The target is the bacterial large ribosomal subunit protein uL22.

Target sequence: METRAILRFVRVPPRKARLVIDLIRGRDVQEAVTIVRFTPKRAARVIGKVLRSAMANAQHNHGVRDVDRLYVKAAFVNEGPRWKRWTPRAMGRATPIRKRTSHITIVLDERPAS

Starting antibody Fv, numbered sequentially along each chain: VH: QVQLQESGPGLVKPSETLSLTCTVSGFIISKDYLHWVRQAPGKGLEWLGVILALGISFYNTPFTSRLTISVDTSKNQFSLKLSSVTAADTAVYYCAREDQSNNMHWGQGTLVTVSS VL: EIVLTQSPDFQSVTPKEKVTITCRASQSISNRLHWYQQKPDQSPKLLIKHSSERVSGIPSRFSGSGSGTDFTLTINSLEAEDAATYYCQQYSKMTRTFGQGTKLEIK

Predicted starting complex, target first:
């Protein structure tokens, strides 16, 4: 049974978030937790929160007995709104400040029995 | 298919550094786990370590003081350096790529002999 | 460190018979175990992942089972081409370990 967690409007650029997301996609949850713990990037801290939320959802809402057997079935980043700010310049050109945001989704599931 | 090729000297003198490079052709390795494994003649497989594209690495405990694994995603390469080698380090060295579905793709292996 | 102990170390087997190879972990690893086949002078080949999931292209005579500490690779009707050394590998930790190997020969 699939469970997911979504965090919207994260102030991390999508490209930077995808670098970390790509390392955990398809991995067992314990391995994914280890990866985000040891990745020294701000995006990893945020992705760790989403991962832990998905794990909690699996335990609470879906009766999963062994979170240890879950894997990251899907993980992706969608581009969120961009923040455009202008640096005030009395004597010259305004410089836009662009702040990209992300929507981060992690989907957990049990591996199929075969 | 993805191909991995180990390259480096086949003969290394004791106390020197064994240096190998694995070149991956056909695919960008930014999502993969990149492993080094060795096998001494007539012996079993010995896992040495793994590196991820962001430079995060994990080493087999006996090798933590002598082993460095590095990755260069722009060249689609990763490498191994093993310092202070002895005859016990004589082995076939394999590089391997673990994809996101946990499938393993192995190089052919290269024999490295440590001898005076 | 997680130690994997395989049994037997060596087995000589008649074609068409069932072969069972076991792997025991020194601590629980859930289902985080792979099985490999290695023929002489060849690179290892992944057979079974996640304890029981056969890799695409692997013949159906190969199957895996187990969870926790005790795992089994089964070859239901041995073929001559199955003569090889078989290894289990755990991935419960980022630091992988291999079992010592089981060599199968055909009578």
């Amino acid at each position: 049974m699939e469970t997911r967690a979504i965090l919207r409007f994260v102030r991390v650029p999508p490209r930077k978030a995808r670098l970390v997301i790509d390392l955990i996609r398809g991995r067992d949850v314990q391995e994914a937790v280890t990866i985000v713990r040891f990745t020294p990037k701000r995006a990893a801290r945020v992705i760790g929160k989403v991962l832990r939320s998905a794990m909690a959802n699996a335990q609470h809402n879906h009766g999963v007995r062994d979170v240890d057997r879950l894997y990251v079935k899907a993980a992706f980043v969608n581009e969120g709104p961009r923040w455009k700010r202008w640096t005030p310049r009395a004597m010259g050109r305004a410089t836009p400040i662009r702040k990209r945001t992300s929507h981060i989704t992690i989907v957990l599931d049990e591996r199929p029995a075969s | 298919q993805v191909q991995l090729q180990e390259s480096g000297p086949g003969l290394v003198k004791p106390s020197e550094t064994l240096s190998l490079t694995c070149t991956v052709s056909g695919f960008i390795i930014s999502k993969d786990y990149l492993h080094w494994v060795r096998q001494a003649p007539g012996k079993g497989l010995e896992w040495l370590g793994v590196i991820l594209a962001l430079g995060i690495s994990f080493y087999n405990t006996p090798f933590t003081s002598r082993l460095t694994i590095s990755v260069d995603t722009s060249k689609n390469q990763f490498s191994l350096k093993l310092s202070s080698v002895t005859a016990a380090d004589t082995a076939v060295y394999y590089c391997a790529r673990e994809d996101q579905s946990n499938n393993m793709h192995w190089g052919q292996g290269t024999l490295v002999t440590v001898s005076s | 460190e997680i130690v994997l102990t395989q049994s037997p170390d060596f087995q000589s087997v008649t074609p068409k018979e069932k072969v069972t190879i076991t792997c025991r972990a020194s601590q629980s690893i859930s289902n985080r175990l792979h099985w490999y086949q290695q023929k002489p002078d060849q690179s290892p080949k992944l057979l079974i992942k996640h304890s029981s999931e056969r890799v695409s292209g692997i013949p159906s005579r190969f199957s895996g089972s187990g969870s926790g500490t005790d795992f089994t690779l089964t070859i239901n009707s041995l073929e001559a081409e199955d003569a090889a050394t078989y290894y289990c590998q755990q991935y419960s930790k980022m630091t992988r370990t291999f079992g010592q190997g089981t060599k199968l020969e055909i009578k």

All structures and binding effects described here are computed, not measured.

## Mutant 1: VH 54

The first entry is L to E at VH position 54, and the predicted verdict is an impaired binder. Leucine rests against target L19 and L23, whereas glutamate forms a salt bridge with target R52 in a different binding pose. A charge probably suits the original hydrophobic patch poorly. The starting design remains the parent sequence.

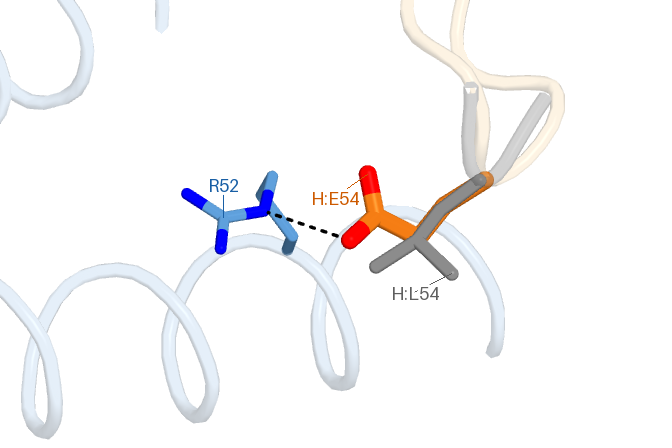
L to E at VH position 54 near target R52, with the old binder laid onto the new pose, the old side chain gray, the new one orange and the target residue blue. Here and below, any dashes link polar atoms that lie close in one sampled model; the text goes by what most predictions agree on, which may be fewer bonds.

## Mutant 2: VH 52

Calculations indicate that L to Y at VH position 52 strongly disfavors complex formation. Leucine fits against target L23 and I35, but the mutant cannot be placed reliably on the target. The ring may be too large for this space, and leucine stays.

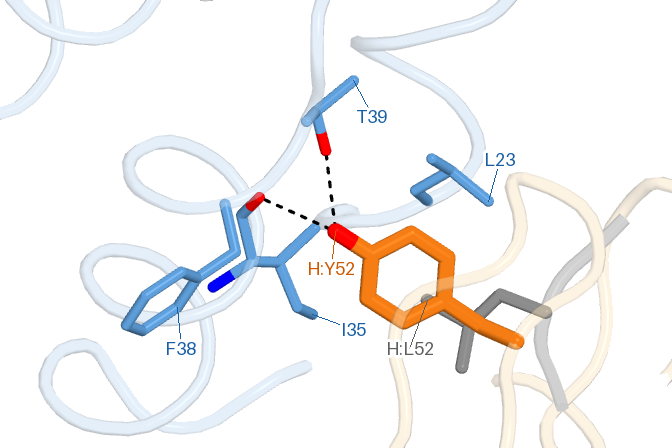
L to Y at VH position 52, with target L23, I35, F38 and T39.

## Mutant 3: VH 33

Within the binding region, Y to R at VH position 33 is predicted to disfavor binding. Tyrosine hydrogen-bonds to target R27 and the L23 backbone and lies against I35. Arginine gives these up for a salt bridge with target E31, while bringing positive charge close to R27, a likely penalty. VH L52 and L54 also lose touch with target L23. The swap is dropped.

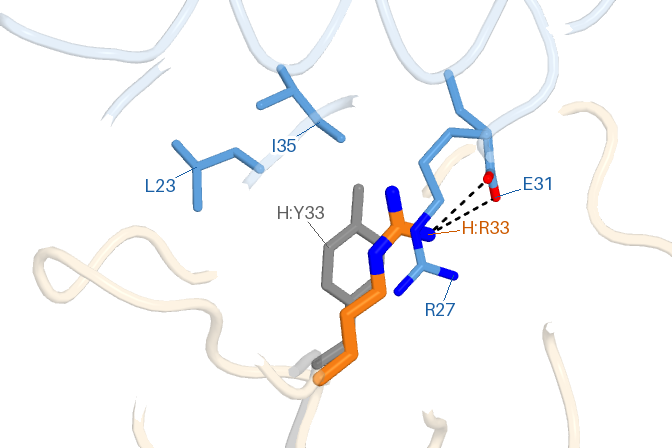
Y to R at VH position 33, with target L23, R27, E31 and I35.

## Mutant 4: VH 58

F to R at VH position 58 is worth a look, because it improves predicted binding. Phenylalanine touches target T34 and F38, and arginine only F38. Elsewhere, VH L54 gains contact with target V20 and T39, VH Y33 shifts its hydrogen bonding to target E31, and VH E98 loses its salt bridge to target R27. These mixed changes do not clearly explain the gain. The mutant becomes the parent sequence.

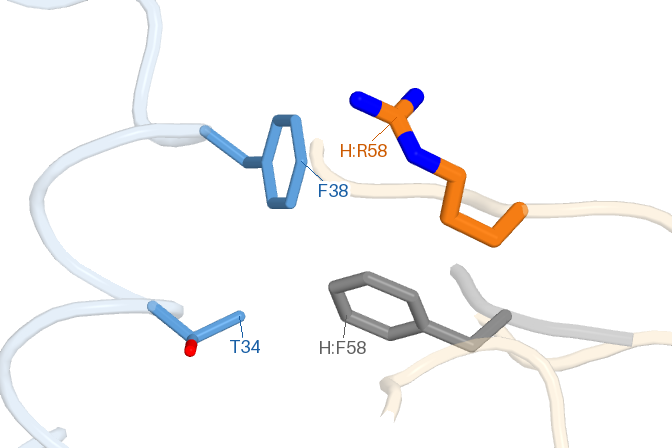
F to R at VH position 58, with target T34 and F38.

## Mutant 5: VH 100

For Q to W at VH position 100, the computed verdict is a weaker binder. Glutamine hydrogen-bonds to the backbone of target D22, L23 and R25, while tryptophan simply leans on R25 and R27. Bulk apparently cannot replace the amide's bonds, so glutamine is kept.

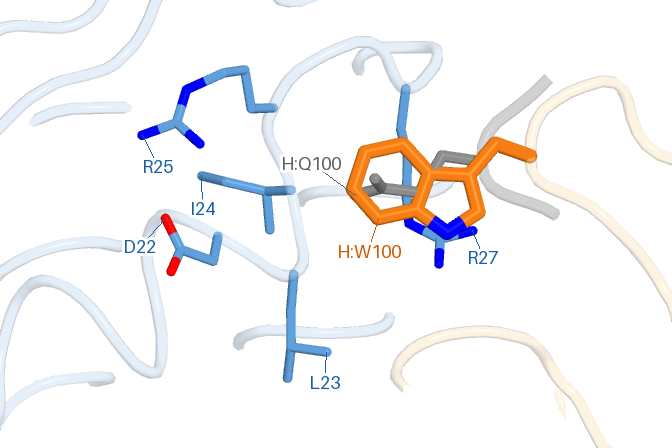
Q to W at VH position 100, with target D22, L23, R25 and R27.

## Mutant 6: VH 99 and VL 30

In the calculations, D to W at VH position 99 with S to N at VL position 30 disfavors complex formation. The aspartate only grazes target R27, and tryptophan finds no lasting partner. Asparagine preserves serine's hydrogen bond to target D68. VH Q100 loses its bond to the target D22 backbone, which may contribute, but neither swap can be blamed alone. Both are dropped.

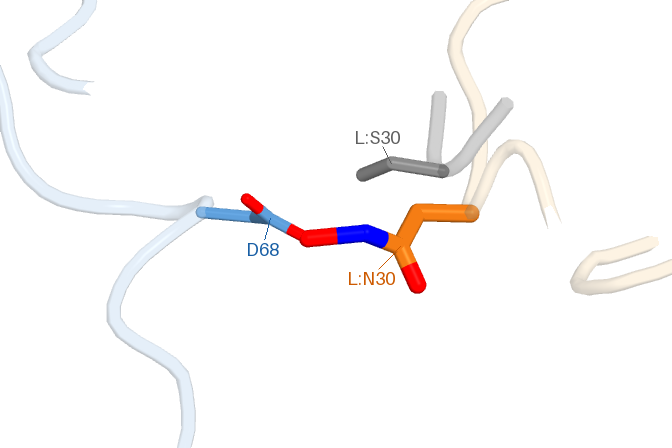
S to N at VL position 30, with target D68.

## Mutant 7: VL 32 and 52

Together, R to F at VL position 32 and S to D at VL position 52 are expected to disfavor binding. Phenylalanine contacts target D28 and Q30 but cannot keep arginine's salt bridge to D28. Aspartate replaces a faint contact with target S114 by a salt bridge to R69. The lost charge pair may matter more than the new one, though the swaps are not tested separately. The parent sequence stands.

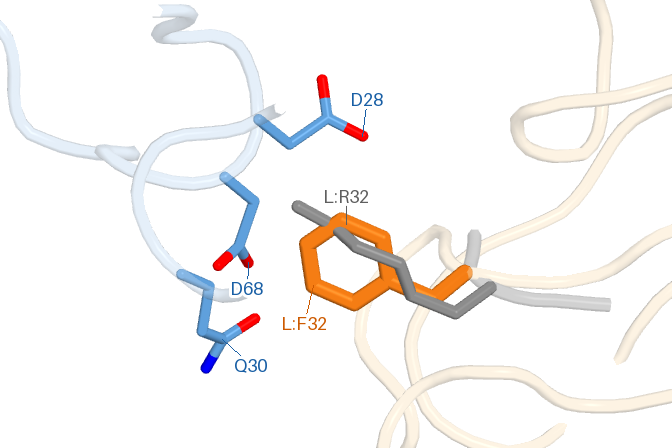
R to F at VL position 32, with target D28, Q30 and D68.

## Mutant 8: VH 52

L to V at VH position 52 deserves attention, because it greatly impairs predicted binding. No dependable pose emerges. Valine is hydrophobic but shorter, and may fail to span target L23 and I35 as leucine does. Leucine is retained.

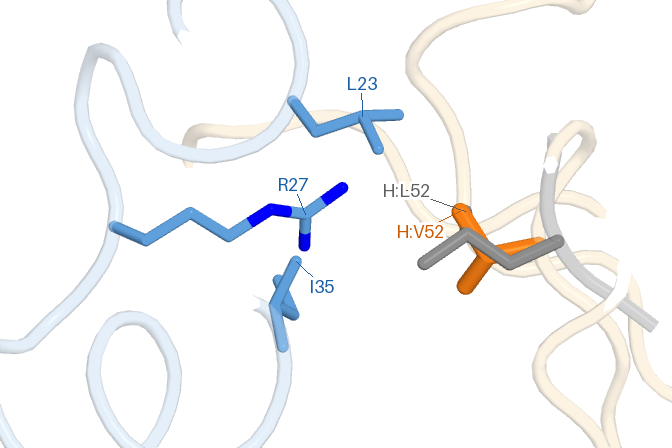
L to V at VH position 52, with target L23, R27 and I35.

## Mutant 9: VH 31 and 58

This entry pairs K to Q at VH position 31 with R to Y at VH position 58, and the predicted verdict is a much poorer binder. In the parent sequence, lysine lies against target D22 and bonds through its backbone to R27, while arginine touches target F38. The mutant's placement is too uncertain to reveal a cause, and neither swap is kept.

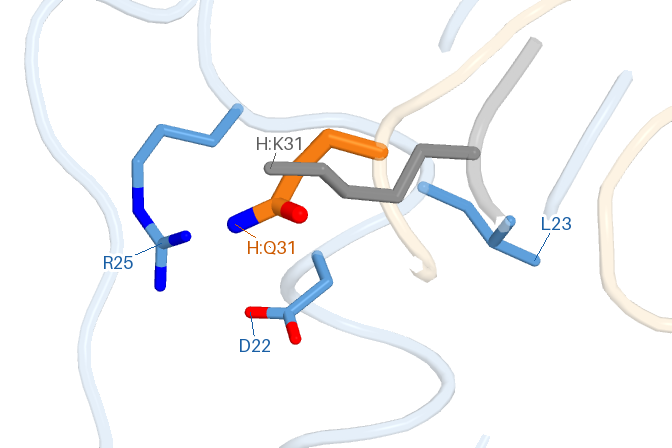
K to Q at VH position 31, with target D22, L23 and R25.

## Mutant 10: VH 33

Calculations indicate that Y to S at VH position 33 strongly disfavors the complex. Tyrosine covers target R27, E31 and I35 and hydrogen-bonds to E31, whereas serine yields no reliable pose. A hydroxyl on so small a side chain probably leaves this space unfilled. Tyrosine stays.

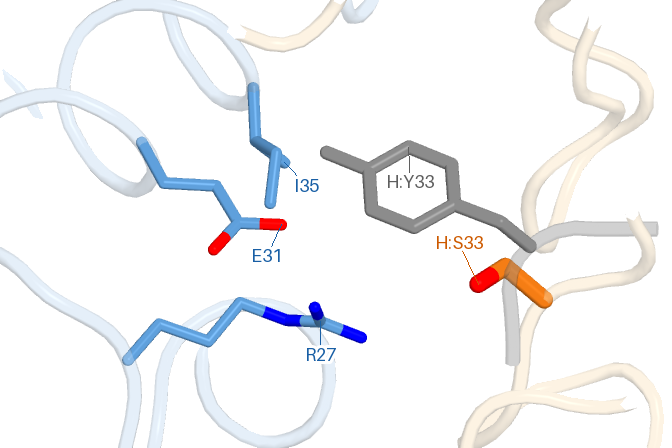
Y to S at VH position 33, with target R27, E31 and I35.

## Mutant 11: VH 52

Within the binding region, L to I at VH position 52 sharply disfavors modelled binding. Isoleucine keeps the contact with target L23 but loses I35. The two side chains are isomers, so shape is the likely cause: isoleucine, like valine, branches nearer the backbone. The swap is dropped.

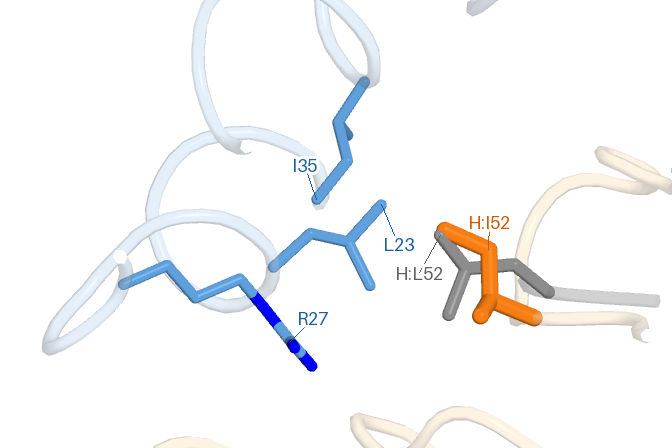
L to I at VH position 52, with target L23, R27 and I35.

## Mutant 12: VL 91

Y to K at VL position 91 merits a look, because it improves predicted binding. Tyrosine has no consistent contact in the parent sequence, and lysine merely brushes target Q30. The benefit may be indirect: VL S30 gains a hydrogen bond to target D66, VL R32 a salt bridge to target D68, and VL H50 a hydrogen bond to target R111, although VH Y33 and L54 lose some packing. Positive charge may also suit the acidic target residues D28 and E31. This mutant becomes the parent sequence.

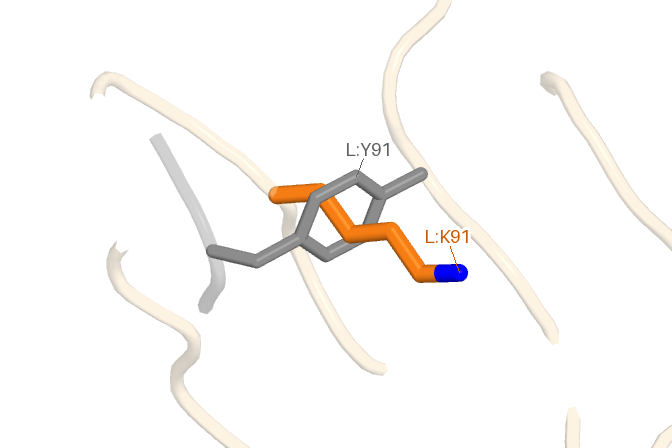
Y to K at VL position 91, with no target residue close enough to be drawn.

## Mutant 13: VL 93

For K to G at VL position 93, the computed verdict is a roughly equivalent binder. Lysine bonds to target Q30 and E31 through its backbone, and glycine keeps the Q30 bond. The side chain therefore seems to add little. The parent sequence is unchanged.

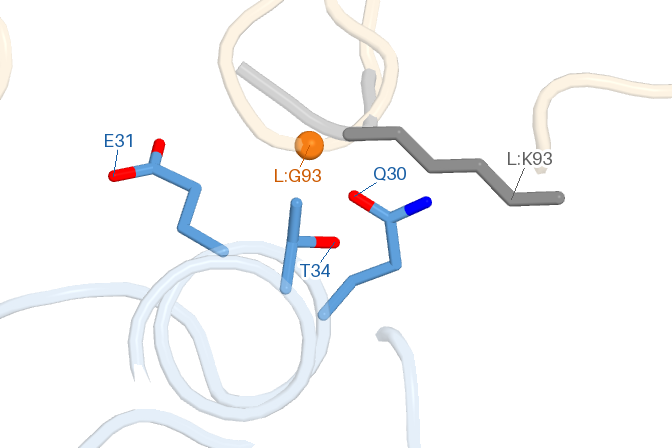
K to G at VL position 93, with target Q30, E31 and T34.

## Mutant 14: VL 50 and 91

By calculation, H to E at VL position 50 with K to T at VL position 91 strongly disfavors complex formation. Histidine hydrogen-bonds to target D28 and R111, and lysine sits near target Q30, but the mutant has no trustworthy pose. Making this surface more negative may repel target D28, though each swap's share is unknown. Both are dropped.

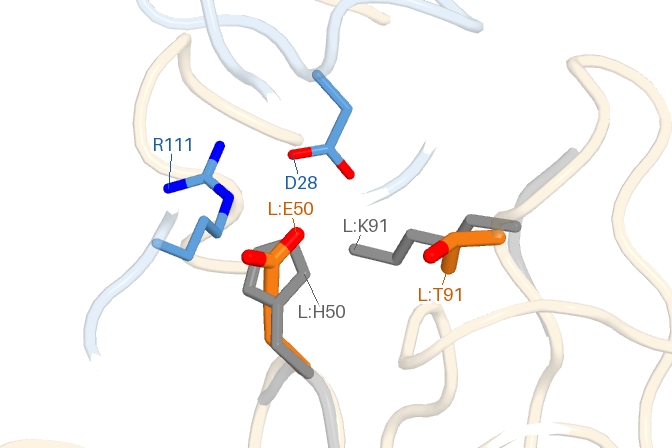
H to E at VL position 50 and K to T at VL position 91, laid onto the parent sequence's pose, with target D28 and R111.

## Mutant 15: VH 28 and 58

Combining I to S at VH position 28 with R to F at VH position 58 is predicted to favor binding. Neither residue at position 28 holds a contact with the target. The restored phenylalanine reaches target T34 as well as F38. VH Y33 regains its bonds to target R27 and the L23 backbone, and VH E98 its salt bridge to R27. Since arginine outranks phenylalanine in mutant 4, the gain cannot simply be assigned to position 58. Both swaps enter the parent sequence.

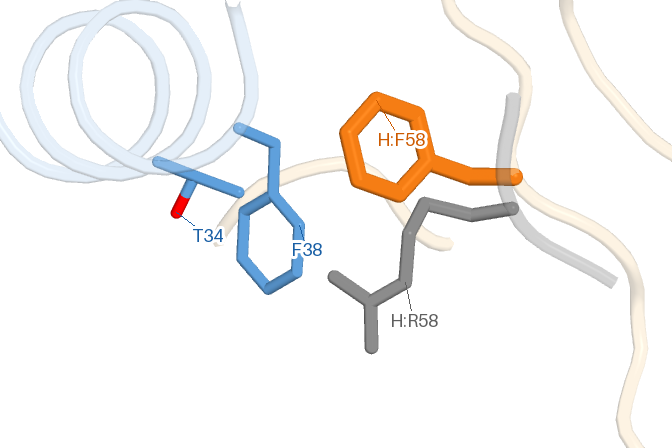
R to F at VH position 58, with target T34 and F38.

## Mutant 16: VL 50

H to Y at VL position 50 is of interest, because it hardly moves predicted binding. Both residues hydrogen-bond to target D28 and R111 and lie against R111, so either polar ring appears to serve. The parent sequence keeps histidine.

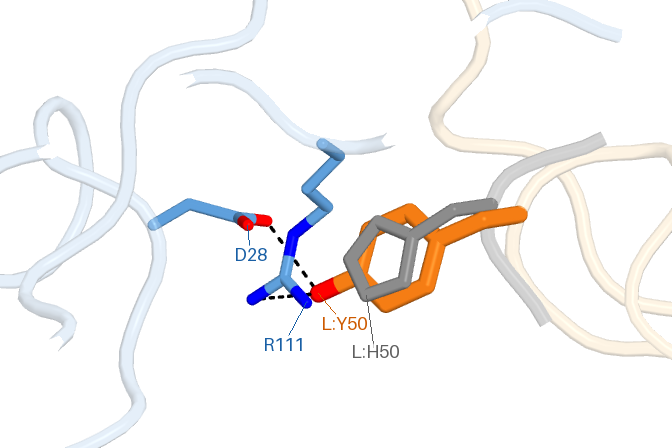
H to Y at VL position 50, with target D28 and R111.

## Mutant 17: VH 33

For Y to L at VH position 33, the predicted verdict is a comparable binder. Leucine stays against target R27 but lacks tyrosine's hydrogen bonds and its contact with target I35. Alongside the serine and arginine results, this suggests that uncharged bulk matters more here than hydrogen bonding. Tyrosine is retained.

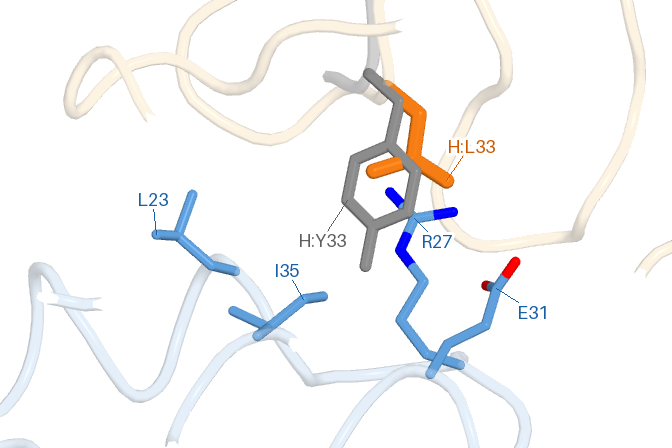
Y to L at VH position 33, with target L23, R27, E31 and I35.

## Mutant 18: VH 32 and 54

Calculations indicate that D to K at VH position 32 with L to E at VH position 54 strongly disfavors the complex. Before and after, position 32 skims target R27 and position 54 touches target L23, so the direct contacts explain little. Lysine near an arginine and glutamate against a leucine are both plausible penalties, the latter consistent with mutant 1. Neither swap is kept.

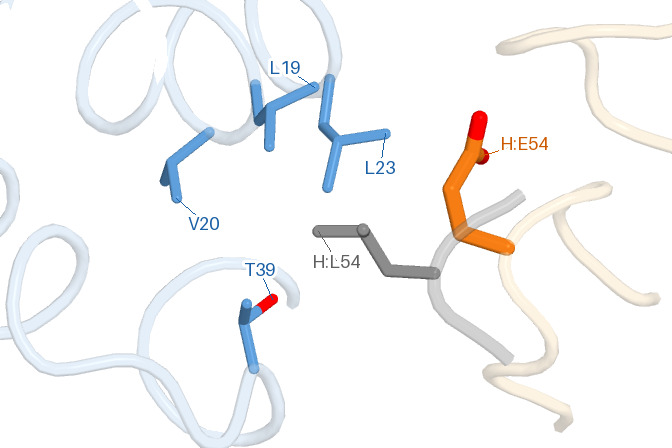
L to E at VH position 54, with target L19, V20, L23 and T39.

## What the target wants

The best design overall is mutant 15, which is predicted to bind far better than the start. Its net swaps are I to S at VH position 28 and Y to K at VL position 91.

Final sequence: VH: QVQLQESGPGLVKPSETLSLTCTVSGFSISKDYLHWVRQAPGKGLEWLGVILALGISFYNTPFTSRLTISVDTSKNQFSLKLSSVTAADTAVYYCAREDQSNNMHWGQGTLVTVSS VL: EIVLTQSPDFQSVTPKEKVTITCRASQSISNRLHWYQQKPDQSPKLLIKHSSERVSGIPSRFSGSGSGTDFTLTINSLEAEDAATYYCQQKSKMTRTFGQGTKLEIK

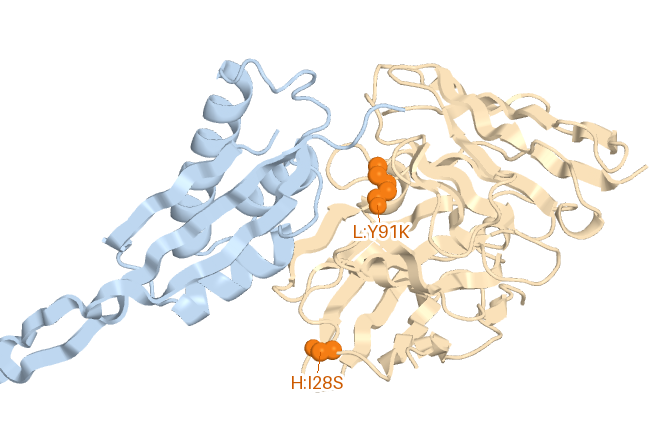
The final complex, with the target pale blue, the binder pale orange and the side chains that differ from the start as orange spheres.

The predictions favor hydrophobic VH side chains against the target's helices. Leucine at VH 52 spans target L23 and I35, and larger, smaller and differently branched replacements all fare far worse. VH 54 favors leucine over glutamate beside target L23. VH 33 needs a sizeable uncharged residue, tyrosine or leucine, against target R27. VH 58 meets target F38 with either phenylalanine or arginine.

Around this core, the predictions favor polar partners: glutamine at VH 100 for the target backbone near D22, and histidine or tyrosine at VL 50 for target D28 and R111. Positive charge appears to suit the target's acidic side, with lysine at VL 91, arginine at VL 32 near target D28 and D68, and the unvaried VL R96 paired with target E31. VL 93 tolerates losing its side chain.

The models argue against charge on the hydrophobic patch, added positive charge beside target R27, a more acidic VL surface, and tryptophan in place of the backbone-binding glutamine.